# Nanobody mutations at a helical site on a DOD-type homing endonuclease domain

A surface that mixes exposed hydrocarbon with charged groups poses two problems: a binder must cover the nonpolar patches closely without stranding the polar groups beside them. The target here, a DOD-type homing endonuclease domain-containing protein from Candidatus Taylorbacteria, presented such a surface to a 112-residue nanobody. All structures and binding outcomes were computed predictions, and none was measured.

Target sequence: MSKELRRVFLRAFFNDEGSVYFIGKRRAIRGYQHDGRILNLIQRLLRRLGIRSKVDMAYNEVTITRRRNLELFEKEINFSAGVCVNGNRSNSVWKHSFEKRELLRKMLASYR

Starting nanobody: EVQLVESGGGLVQAGGSLRLSCVASGIKVSNSLMAWYRQPPGNERDWVATIYRKFIAYADSVKGRFTVSRDNAKNTLYLQMNSLEPEDTATYYCWDYLNEIWGQGTLVTVSS

In silico complex, binder last:
Amino acid sequence: MSKELRRVFLRAFFNDEGSVYFIGKRRAIRGYQHDGRILNLIQRLLRRLGIRSKVDMAYNEVTITRRRNLELFEKEINFSAGVCVNGNRSNSVWKHSFEKRELLRKMLASYR
Amino acid sequence: EVQLVESGGGLVQAGGSLRLSCVASGIKVSNSLMAWYRQPPGNERDWVATIYRKFIAYADSVKGRFTVSRDNAKNTLYLQMNSLEPEDTATYYCWDYLNEIWGQGTLVTVSS
């Protein structure tokens, strides 16, 4: 799998299954997948881009924390334009106002 | 046990079309990272296309001519090949990235 294919696949995964967690000083990107083999694959692909992450099989999540890893995620992967919080699973009034990539940008700006 | 069985190969004239099938068992194609590869006679396997959920990517040499799709009810992955050229002559394989399993392949011969 080429480096560019890794980037595009990871972006597709996090567009669909990823969330930006920014509450207080806690900063993370989390991805949900109930198949642990996919979670392990996601973690391996992230590491090949220099991004460290943790897999929690009990919660079916991969989690990216720490400033360096989150900055690398934005640089190498990011979220696509138009991809919003809540996706198509909720009638939240916030889904059109909050692109995931804008939340990530705001989260990273908070380190400064 | 994971098994992948390709079919639909054959002899076709240049400019013609074929649809290949890959029937999977032991995995759900709806939630698998899968690919089509091809091996021209006397050469190594070349990447053709990858699919994961809504994510689809193609090699430049087939973009616009080949289309990947799937039927989740039949647990089957498809490769629609249009505007075939003699250079498309190869044995075509489906591949499951998670289990690292190949199918047996189906031969496509494109005559001039």
């Amino acid at each position: 799998m080429s480096k560019e294919l890794r980037r595009v696949f990871l972006r597709a995964f996090f567009n669909d299954e990823g969330s930006v967690y920014f509450i207080g000083k806690r900063r993370a990107i989390r991805g949900y997948q109930h198949d642990g083999r996919i979670l392990n694959l996601i973690q391996r692909l992230l590491r090949r881009l220099g991004i460290r992450s943790k897999v929690d099989m009990a919660y079916n999540e991969v989690t990216i924390t720490r400033r360096r890893n989150l900055e690398l995620f934005e640089k190498e992967i990011n979220f696509s334009a138009g991809v919003c919080v809540n996706g198509n699973r909720s009638n939240s009034v916030w889904k059109h106002s909050f692109e995931k990539r804008e939340l990530l940008r705001k989260m990273l700006a908070s380190y400064r | 046990e994971v098994q992948l069985v390709e079919s639909g190969g054959g002899l076709v004239q240049a400019g013609g079309s074929l649809r290949l099938s890959c029937v999977a068992s032991g995995i759900k194609v709806s939630n698998s990272l899968m690919a089509w590869y091809r091996q021209p006679p006397g050469n190594e396997r070349d990447w053709v296309a990858t699919i994961y959920r809504k994510f689809i990517a193609y090699a430049d040499s087939v973009k616009g001519r080949f289309t990947v799709s799937r039927d989740n009810a039949k647990n089957t992955l498809y490769l629609q090949m249009n505007s075939l050229e003699p250079e498309d002559t190869a044995t075509y394989y489906c591949w499951d990235y998670l289990n690292e399993i190949w199918g047996q392949g189906t031969l496509v011969t494109v005559s001039s």

Residues are numbered sequentially along each chain, without an antibody numbering scheme. The site centred on two target helices, one bearing L5, V8, F9 and A12 and the other R37, I38, L41 and R44, with M1, Q33 and D35 nearby. Each trial mutated the best design so far, called the reference.

## Contacts across the two helices

Trial 1 paired N31I in CDR1 with F55E in CDR2. Binder N31 had hydrogen-bonded to target Q33, and F55 had rested on target L5, V8, F9 and A12. These mutations were predicted to weaken binding greatly, and no reliable pose emerged. Isoleucine cannot replace an amide's hydrogen bond, and glutamate brings charge to a nonpolar patch, so either could have been responsible.

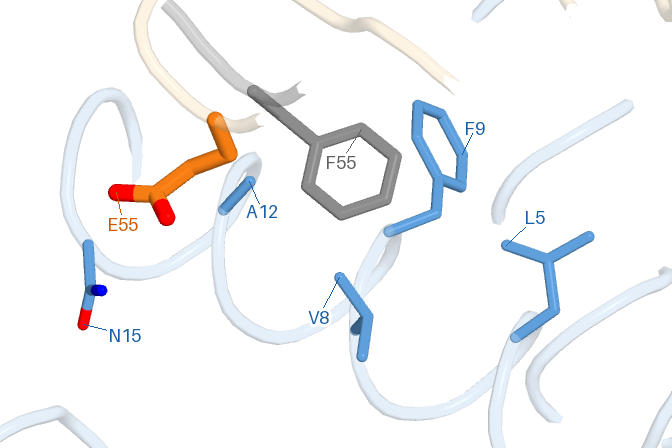
Binder F55E beside target L5, V8, F9 and A12, with the old side chain gray, the new one orange and target residues blue. Dashes in these pictures mark polar contacts in a single prediction; the description keeps to bonds found in a majority of the models.

Trial 2 combined L33V in CDR1 with L98I in CDR3. Binder L33 had touched target F9, and L98 had touched I38 and L41. Introducing the pair raised predicted binding, and the variant became the reference. V33 reached target L41 as well as F9, I98 added R37, and binder Y52 gained I38. The β-branched side chains may have fitted the helices more closely, although their contributions were not separated.

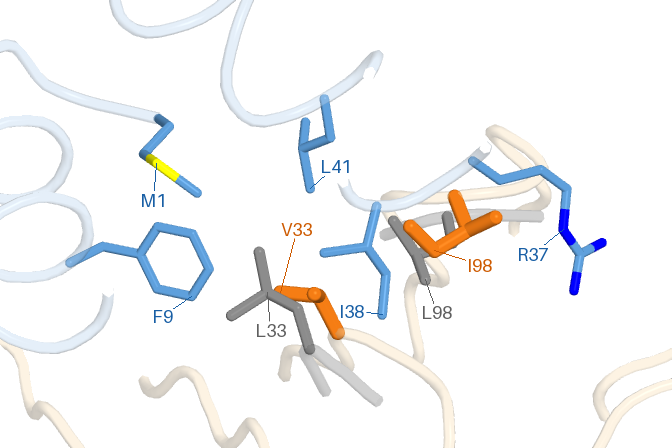
Binder L98I and L33V with target F9, R37, I38 and L41.

Trial 3 made Y52N in CDR2 and I98G in CDR3. Binder Y52 had contacted target F9 and I38 and hydrogen-bonded to Q33, while I98 lay against R37, I38 and L41. Predicted affinity was sharply reduced. The variant could not be placed with confidence, plausibly because both mutations removed hydrocarbon from around target I38.

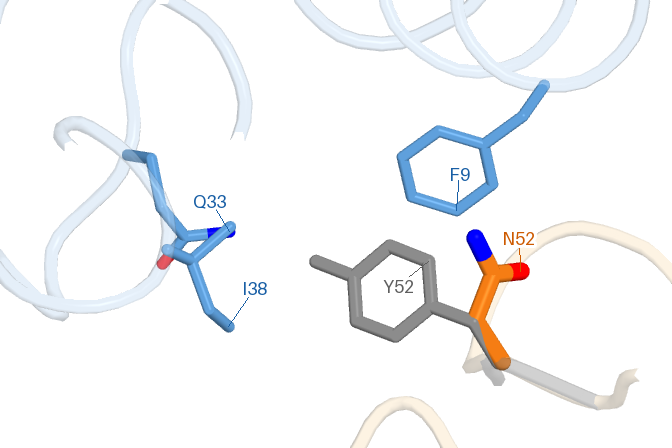
Binder Y52N, overlaid on the reference pose, near target F9, Q33 and I38.

## Charged and nonpolar positions in CDR2 and CDR3

Trial 4 introduced R53V in CDR2 and Y97E in CDR3. Binder R53 had formed a salt bridge with target E17, and Y97 had covered M1 and L41. Carrying both, the binder was predicted to bind better than the reference, which it replaced. V53 made no persistent contact, whereas E97 retained M1 and L41 and added a backbone hydrogen bond with target R44. Binder N31 also gained a hydrogen bond to R37. The salt bridge thus appeared dispensable, and an acidic residue may have suited the arginine-bearing helix.

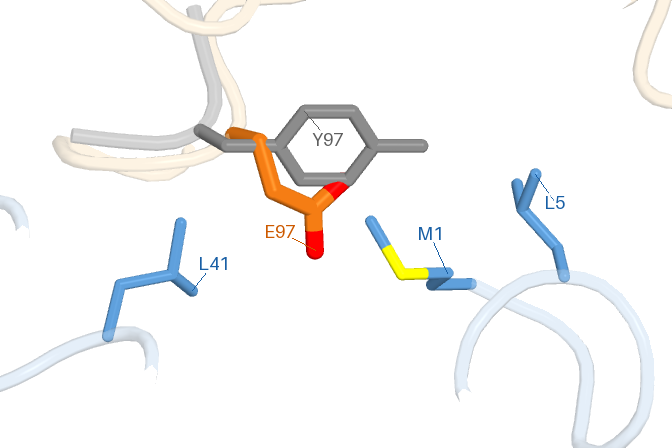
Binder Y97E with target M1, L5 and L41.

Trial 5 changed CDR2 by F55A and A57Q. Binder F55 had covered target V8, F9 and A12, while A57 only grazed L5. With these installed, the nanobody was predicted to be a far inferior binder. No dependable pose was found. A methyl group cannot span the area of a phenyl ring, and glutamine presumably did not compensate.

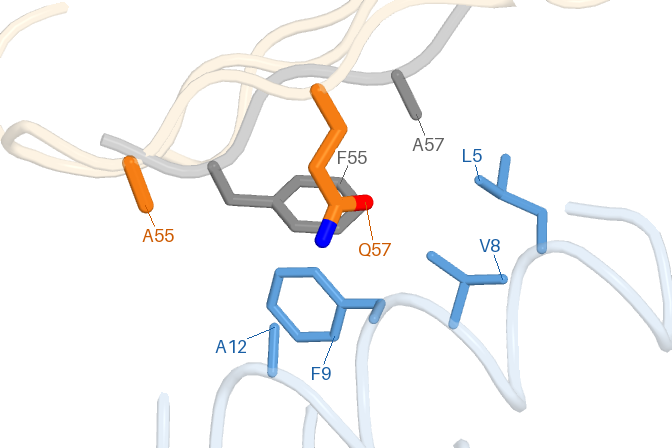
Binder F55A and A57Q with target L5, V8, F9 and A12.

Trial 6 made E97D and I98L in CDR3. Binder E97 had contacted target M1 and L41 and shared a backbone hydrogen bond with R44, and I98 had touched R37 and I38. The mutations weakened modelled binding severely and left the pose uncertain. Aspartate keeps the charge but has one less methylene for packing. Leucine had been accommodated in the starting design, so it may have been costly only in this new context, if at all.

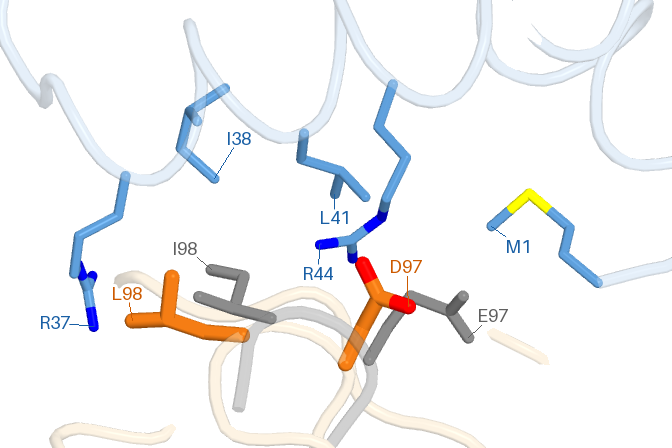
Binder E97D and I98L, overlaid on the reference pose, near target M1, R37, I38, L41 and R44.

Trial 7 joined Y52E in CDR2 to E100D in CDR3. Binder Y52 had packed against target F9 and I38 and hydrogen-bonded to Q33, whereas E100 merely brushed R44. Introducing them lowered predicted binding steeply, and no trustworthy pose remained. Replacing a ring with a carboxylate between two nonpolar residues seemed the likelier cause.

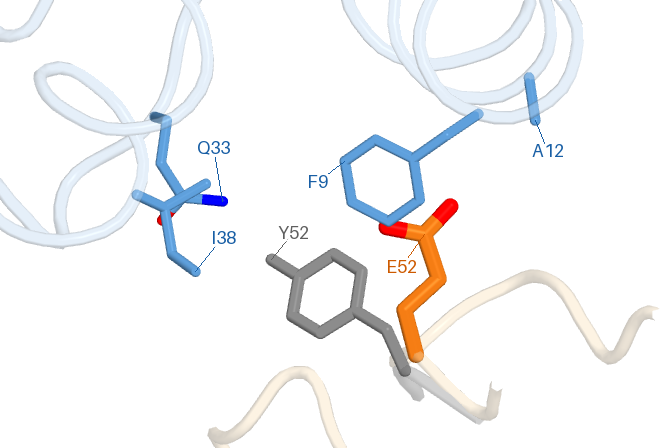
Binder Y52E, overlaid on the reference pose, near target F9, Q33 and I38.

Trial 8 combined F55I with E97F. Binder F55 had lain over target V8, F9 and A12, and E97 over M1 and L41. Computed affinity was much reduced. I55 touched only A12 and F13, while F97 kept the contacts of E97 and added L5. Binder framework residue W47 gained target V8 and T50 gained F9, but D60 came close to the like-charged target E4. The N31 bond to R37 and the I98 contact with I38 disappeared. The nanobody had apparently shifted into a poorer fit despite its new nonpolar contacts.

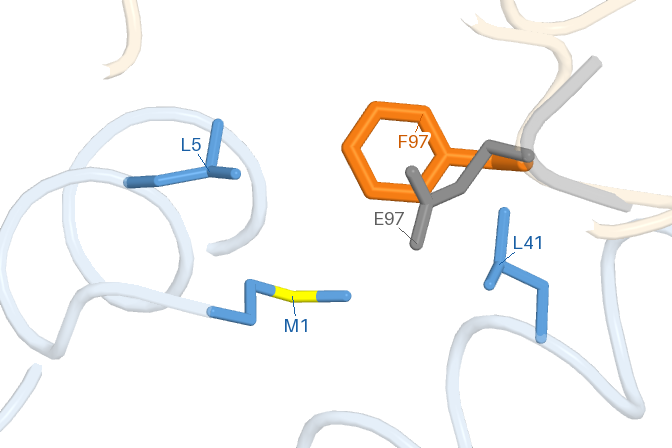
Binder E97F with target M1, L5 and L41.

Trial 9 made Y52S and F55W in CDR2. Both original rings had touched target F9, with Y52 also reaching I38 and Q33, and F55 reaching V8 and A12. Carrying these mutations, the binder was expected to bind far worse than the reference. It had no well-defined pose. Serine probably left a gap, and tryptophan may have been too bulky.

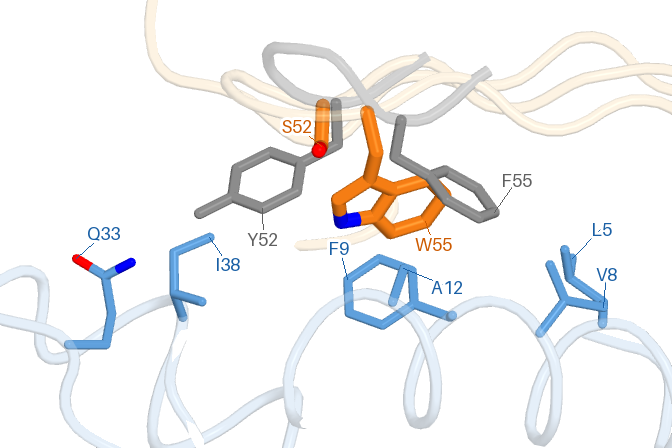
Binder F55W and Y52S with target V8, F9, A12, Q33 and I38.

## CDR1 and the rim of the site

Trial 10 placed S32F and V33P in CDR1. Binder S32 had scarcely touched target R37, and V33 had contacted F9 and L41. With both installed, the nanobody was modelled as a much poorer binder. F32 packed against R37, P33 added I38, and binder I98 regained L41, but N31 lost its hydrogen bond to R37. Proline restricts the backbone and lacks an amide hydrogen, so it, or the large neighbouring ring, may have distorted the loop.

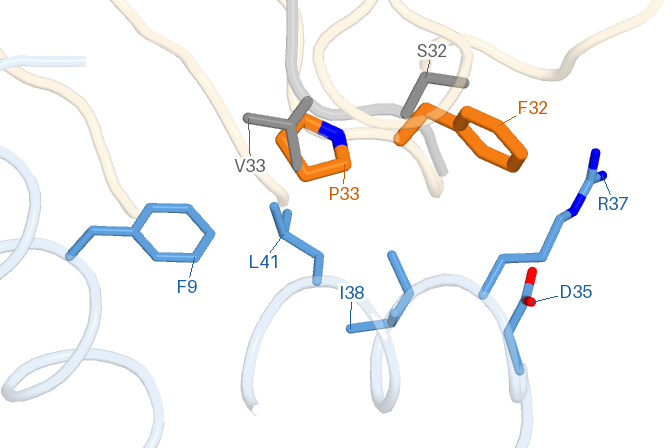
Binder V33P and S32F with target F9, R37, I38 and L41.

Trial 11 paired M34L in CDR1 with A57K in CDR2. Binder M34 had no lasting target contact, and A57 lay at the fringe of target L5. These mutations strengthened predicted binding and were carried into the reference. L34 remained out of contact, while K57 packed against target V8. Lysine's methylenes may have extended the nonpolar cover while its charge stayed in solvent, although L34 could also have helped from within the nanobody.

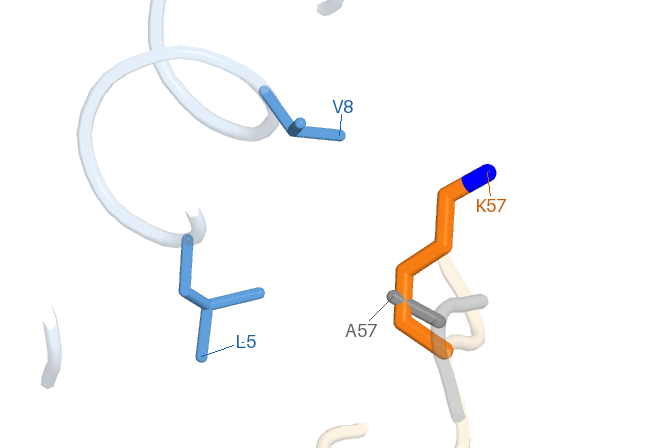
Binder A57K with target L5 and V8.

## The surfaces around target F9 and R37

Trial 12 combined F55I with I98L. Binder F55 had spanned target L5, V8, F9 and A12, while I98 touched R37 and I38 and had a backbone hydrogen bond with R44. Introducing the pair lowered expected binding drastically. No convincing pose was obtained. Both positions stayed hydrophobic, which suggested that shape mattered at one or both.

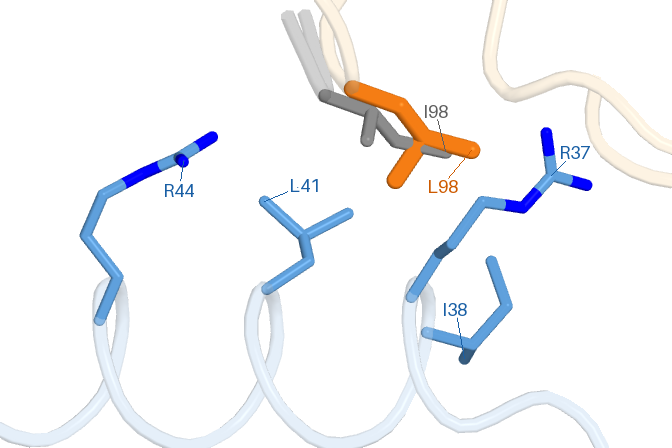
Binder I98L with target R37, I38, L41 and R44.

Trial 13 made F55V and K57F in CDR2. Binder F55 had covered the target patch from L5 to A12, and K57 had touched V8. Predicted affinity fell a long way. V55 had no stable contact, F57 took over V8, F9 and A12, and binder N31 lost its hydrogen bond to R37. A ring arriving from another position apparently could not cover the patch while preserving the rest of the interface.

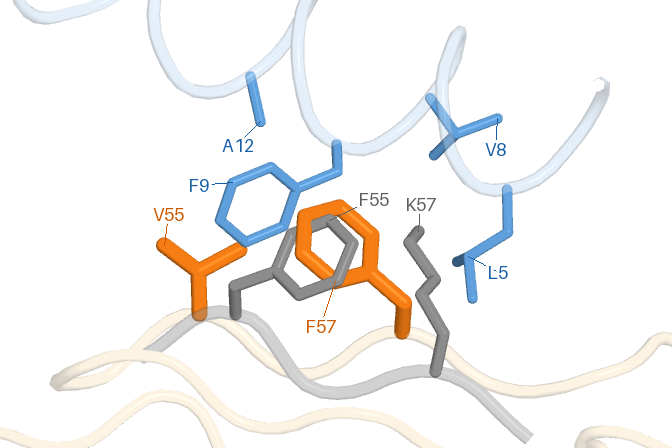
Binder K57F and F55V with target L5, V8, F9 and A12.

Trial 14 introduced N31T and F55L. Binder N31 had held target R37 through backbone and side-chain hydrogen bonds, and F55 had contacted L5, V8, F9 and A12. Carrying both, the binder was predicted to bind much worse than the reference. T31 only skimmed D35, R37 and I38, and L55 kept just F9 and A12. The smaller side chains seemed to loosen the hold on both helices.

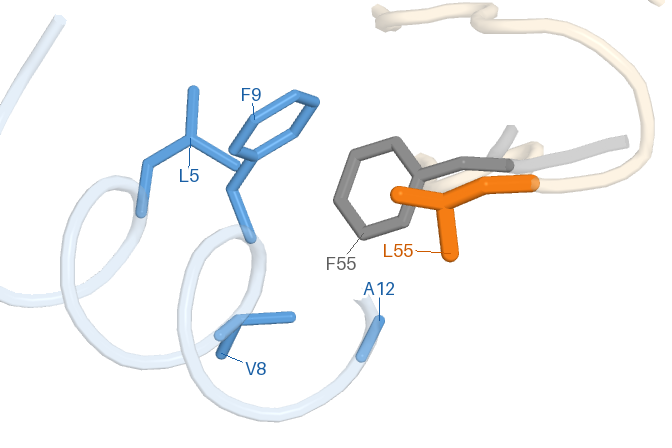
Binder F55L with target L5, V8, F9 and A12.

Trial 15 paired F55L with K57R. Both original binder residues had touched target V8, and F55 also L5, F9 and A12. With these installed, the nanobody was computed to be a far weaker binder. R57 preserved the V8 contact, but L55 again reached only F9 and A12. This repetition, with N31 left unmutated, pointed to leucine's incomplete coverage as the likely cause.

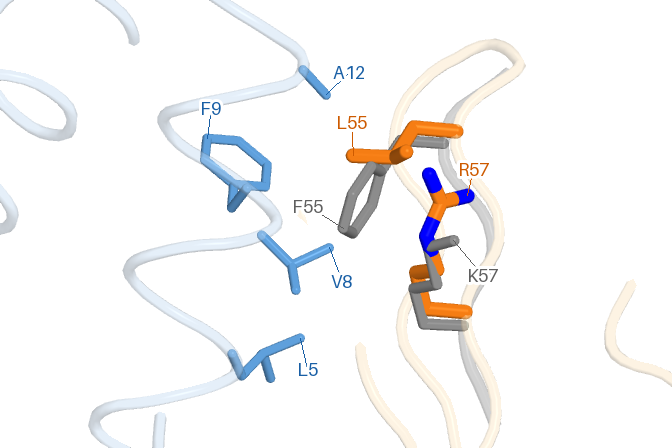
Binder F55L and K57R with target L5, V8, F9 and A12.

Trial 16 made S32I in CDR1 and Y52F in CDR2. Binder S32 had lightly touched target R37, and Y52 had rested on F9 and I38. The mutations were predicted to weaken binding greatly. I32 remained marginal, and F52 exchanged I38 for I42. Binder T50 and K57 gained target F9, but V33 lost it, and N31 lost its hydrogen bonds to R37. The missing hydroxyl or the added bulk in CDR1 may have shifted the fit, but the contacts did not show which.

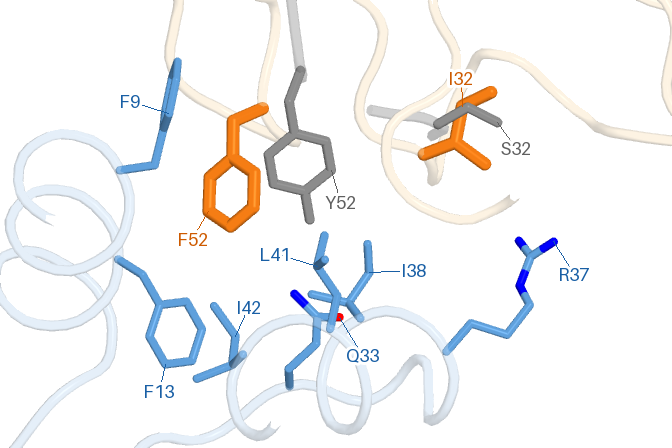
Binder Y52F and S32I with target F9, R37, I38 and I42.

## The complete interface

The best design came from trial 11 and carried L33V, M34L, R53V, A57K, Y97E and L98I. It was predicted to bind far better than the starting nanobody, with a confidently modelled interface.

Final nanobody: EVQLVESGGGLVQAGGSLRLSCVASGIKVSNSVLAWYRQPPGNERDWVATIYVKFIKYADSVKGRFTVSRDNAKNTLYLQMNSLEPEDTATYYCWDEINEIWGQGTLVTVSS

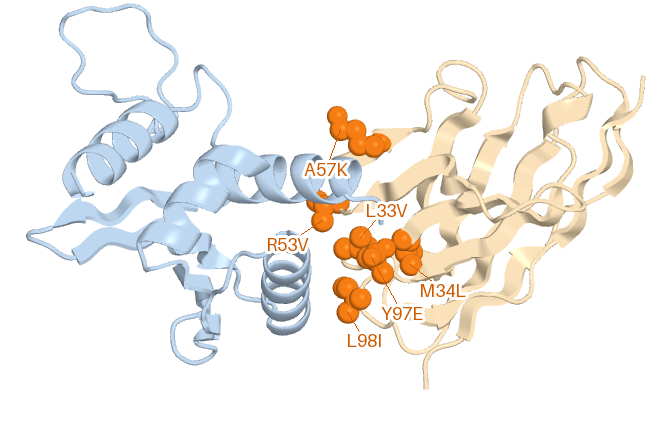
The final complex, with the target pale blue, the binder pale orange and side chains that differ from the start as orange spheres.

On the first target helix, the predictions favored phenylalanine at binder position 55 to span L5, V8, F9 and A12, flanked by framework W47 on L5 and the long side chain of K57 on V8. Between the helices, they favored binder Y52 on target F9 and I38, and compact V33 on F9 and L41. On the second helix, they favored the amide of binder N31 bonded to target R37, β-branched I98 against R37 and I38, and glutamates at 97 and 100 near R44, with E97 long enough to pack on M1 and L41. The salt bridge to target E17 was not required.

Because mutations came in pairs, individual assignments remained inferences. The predictions disfavored every variant that replaced F55 or Y52, enlarged S32, shortened either CDR3 glutamate or moved away from I98. Added nonpolar contacts did not rescue variants that lost the hydrogen bonding between binder N31 and target R37.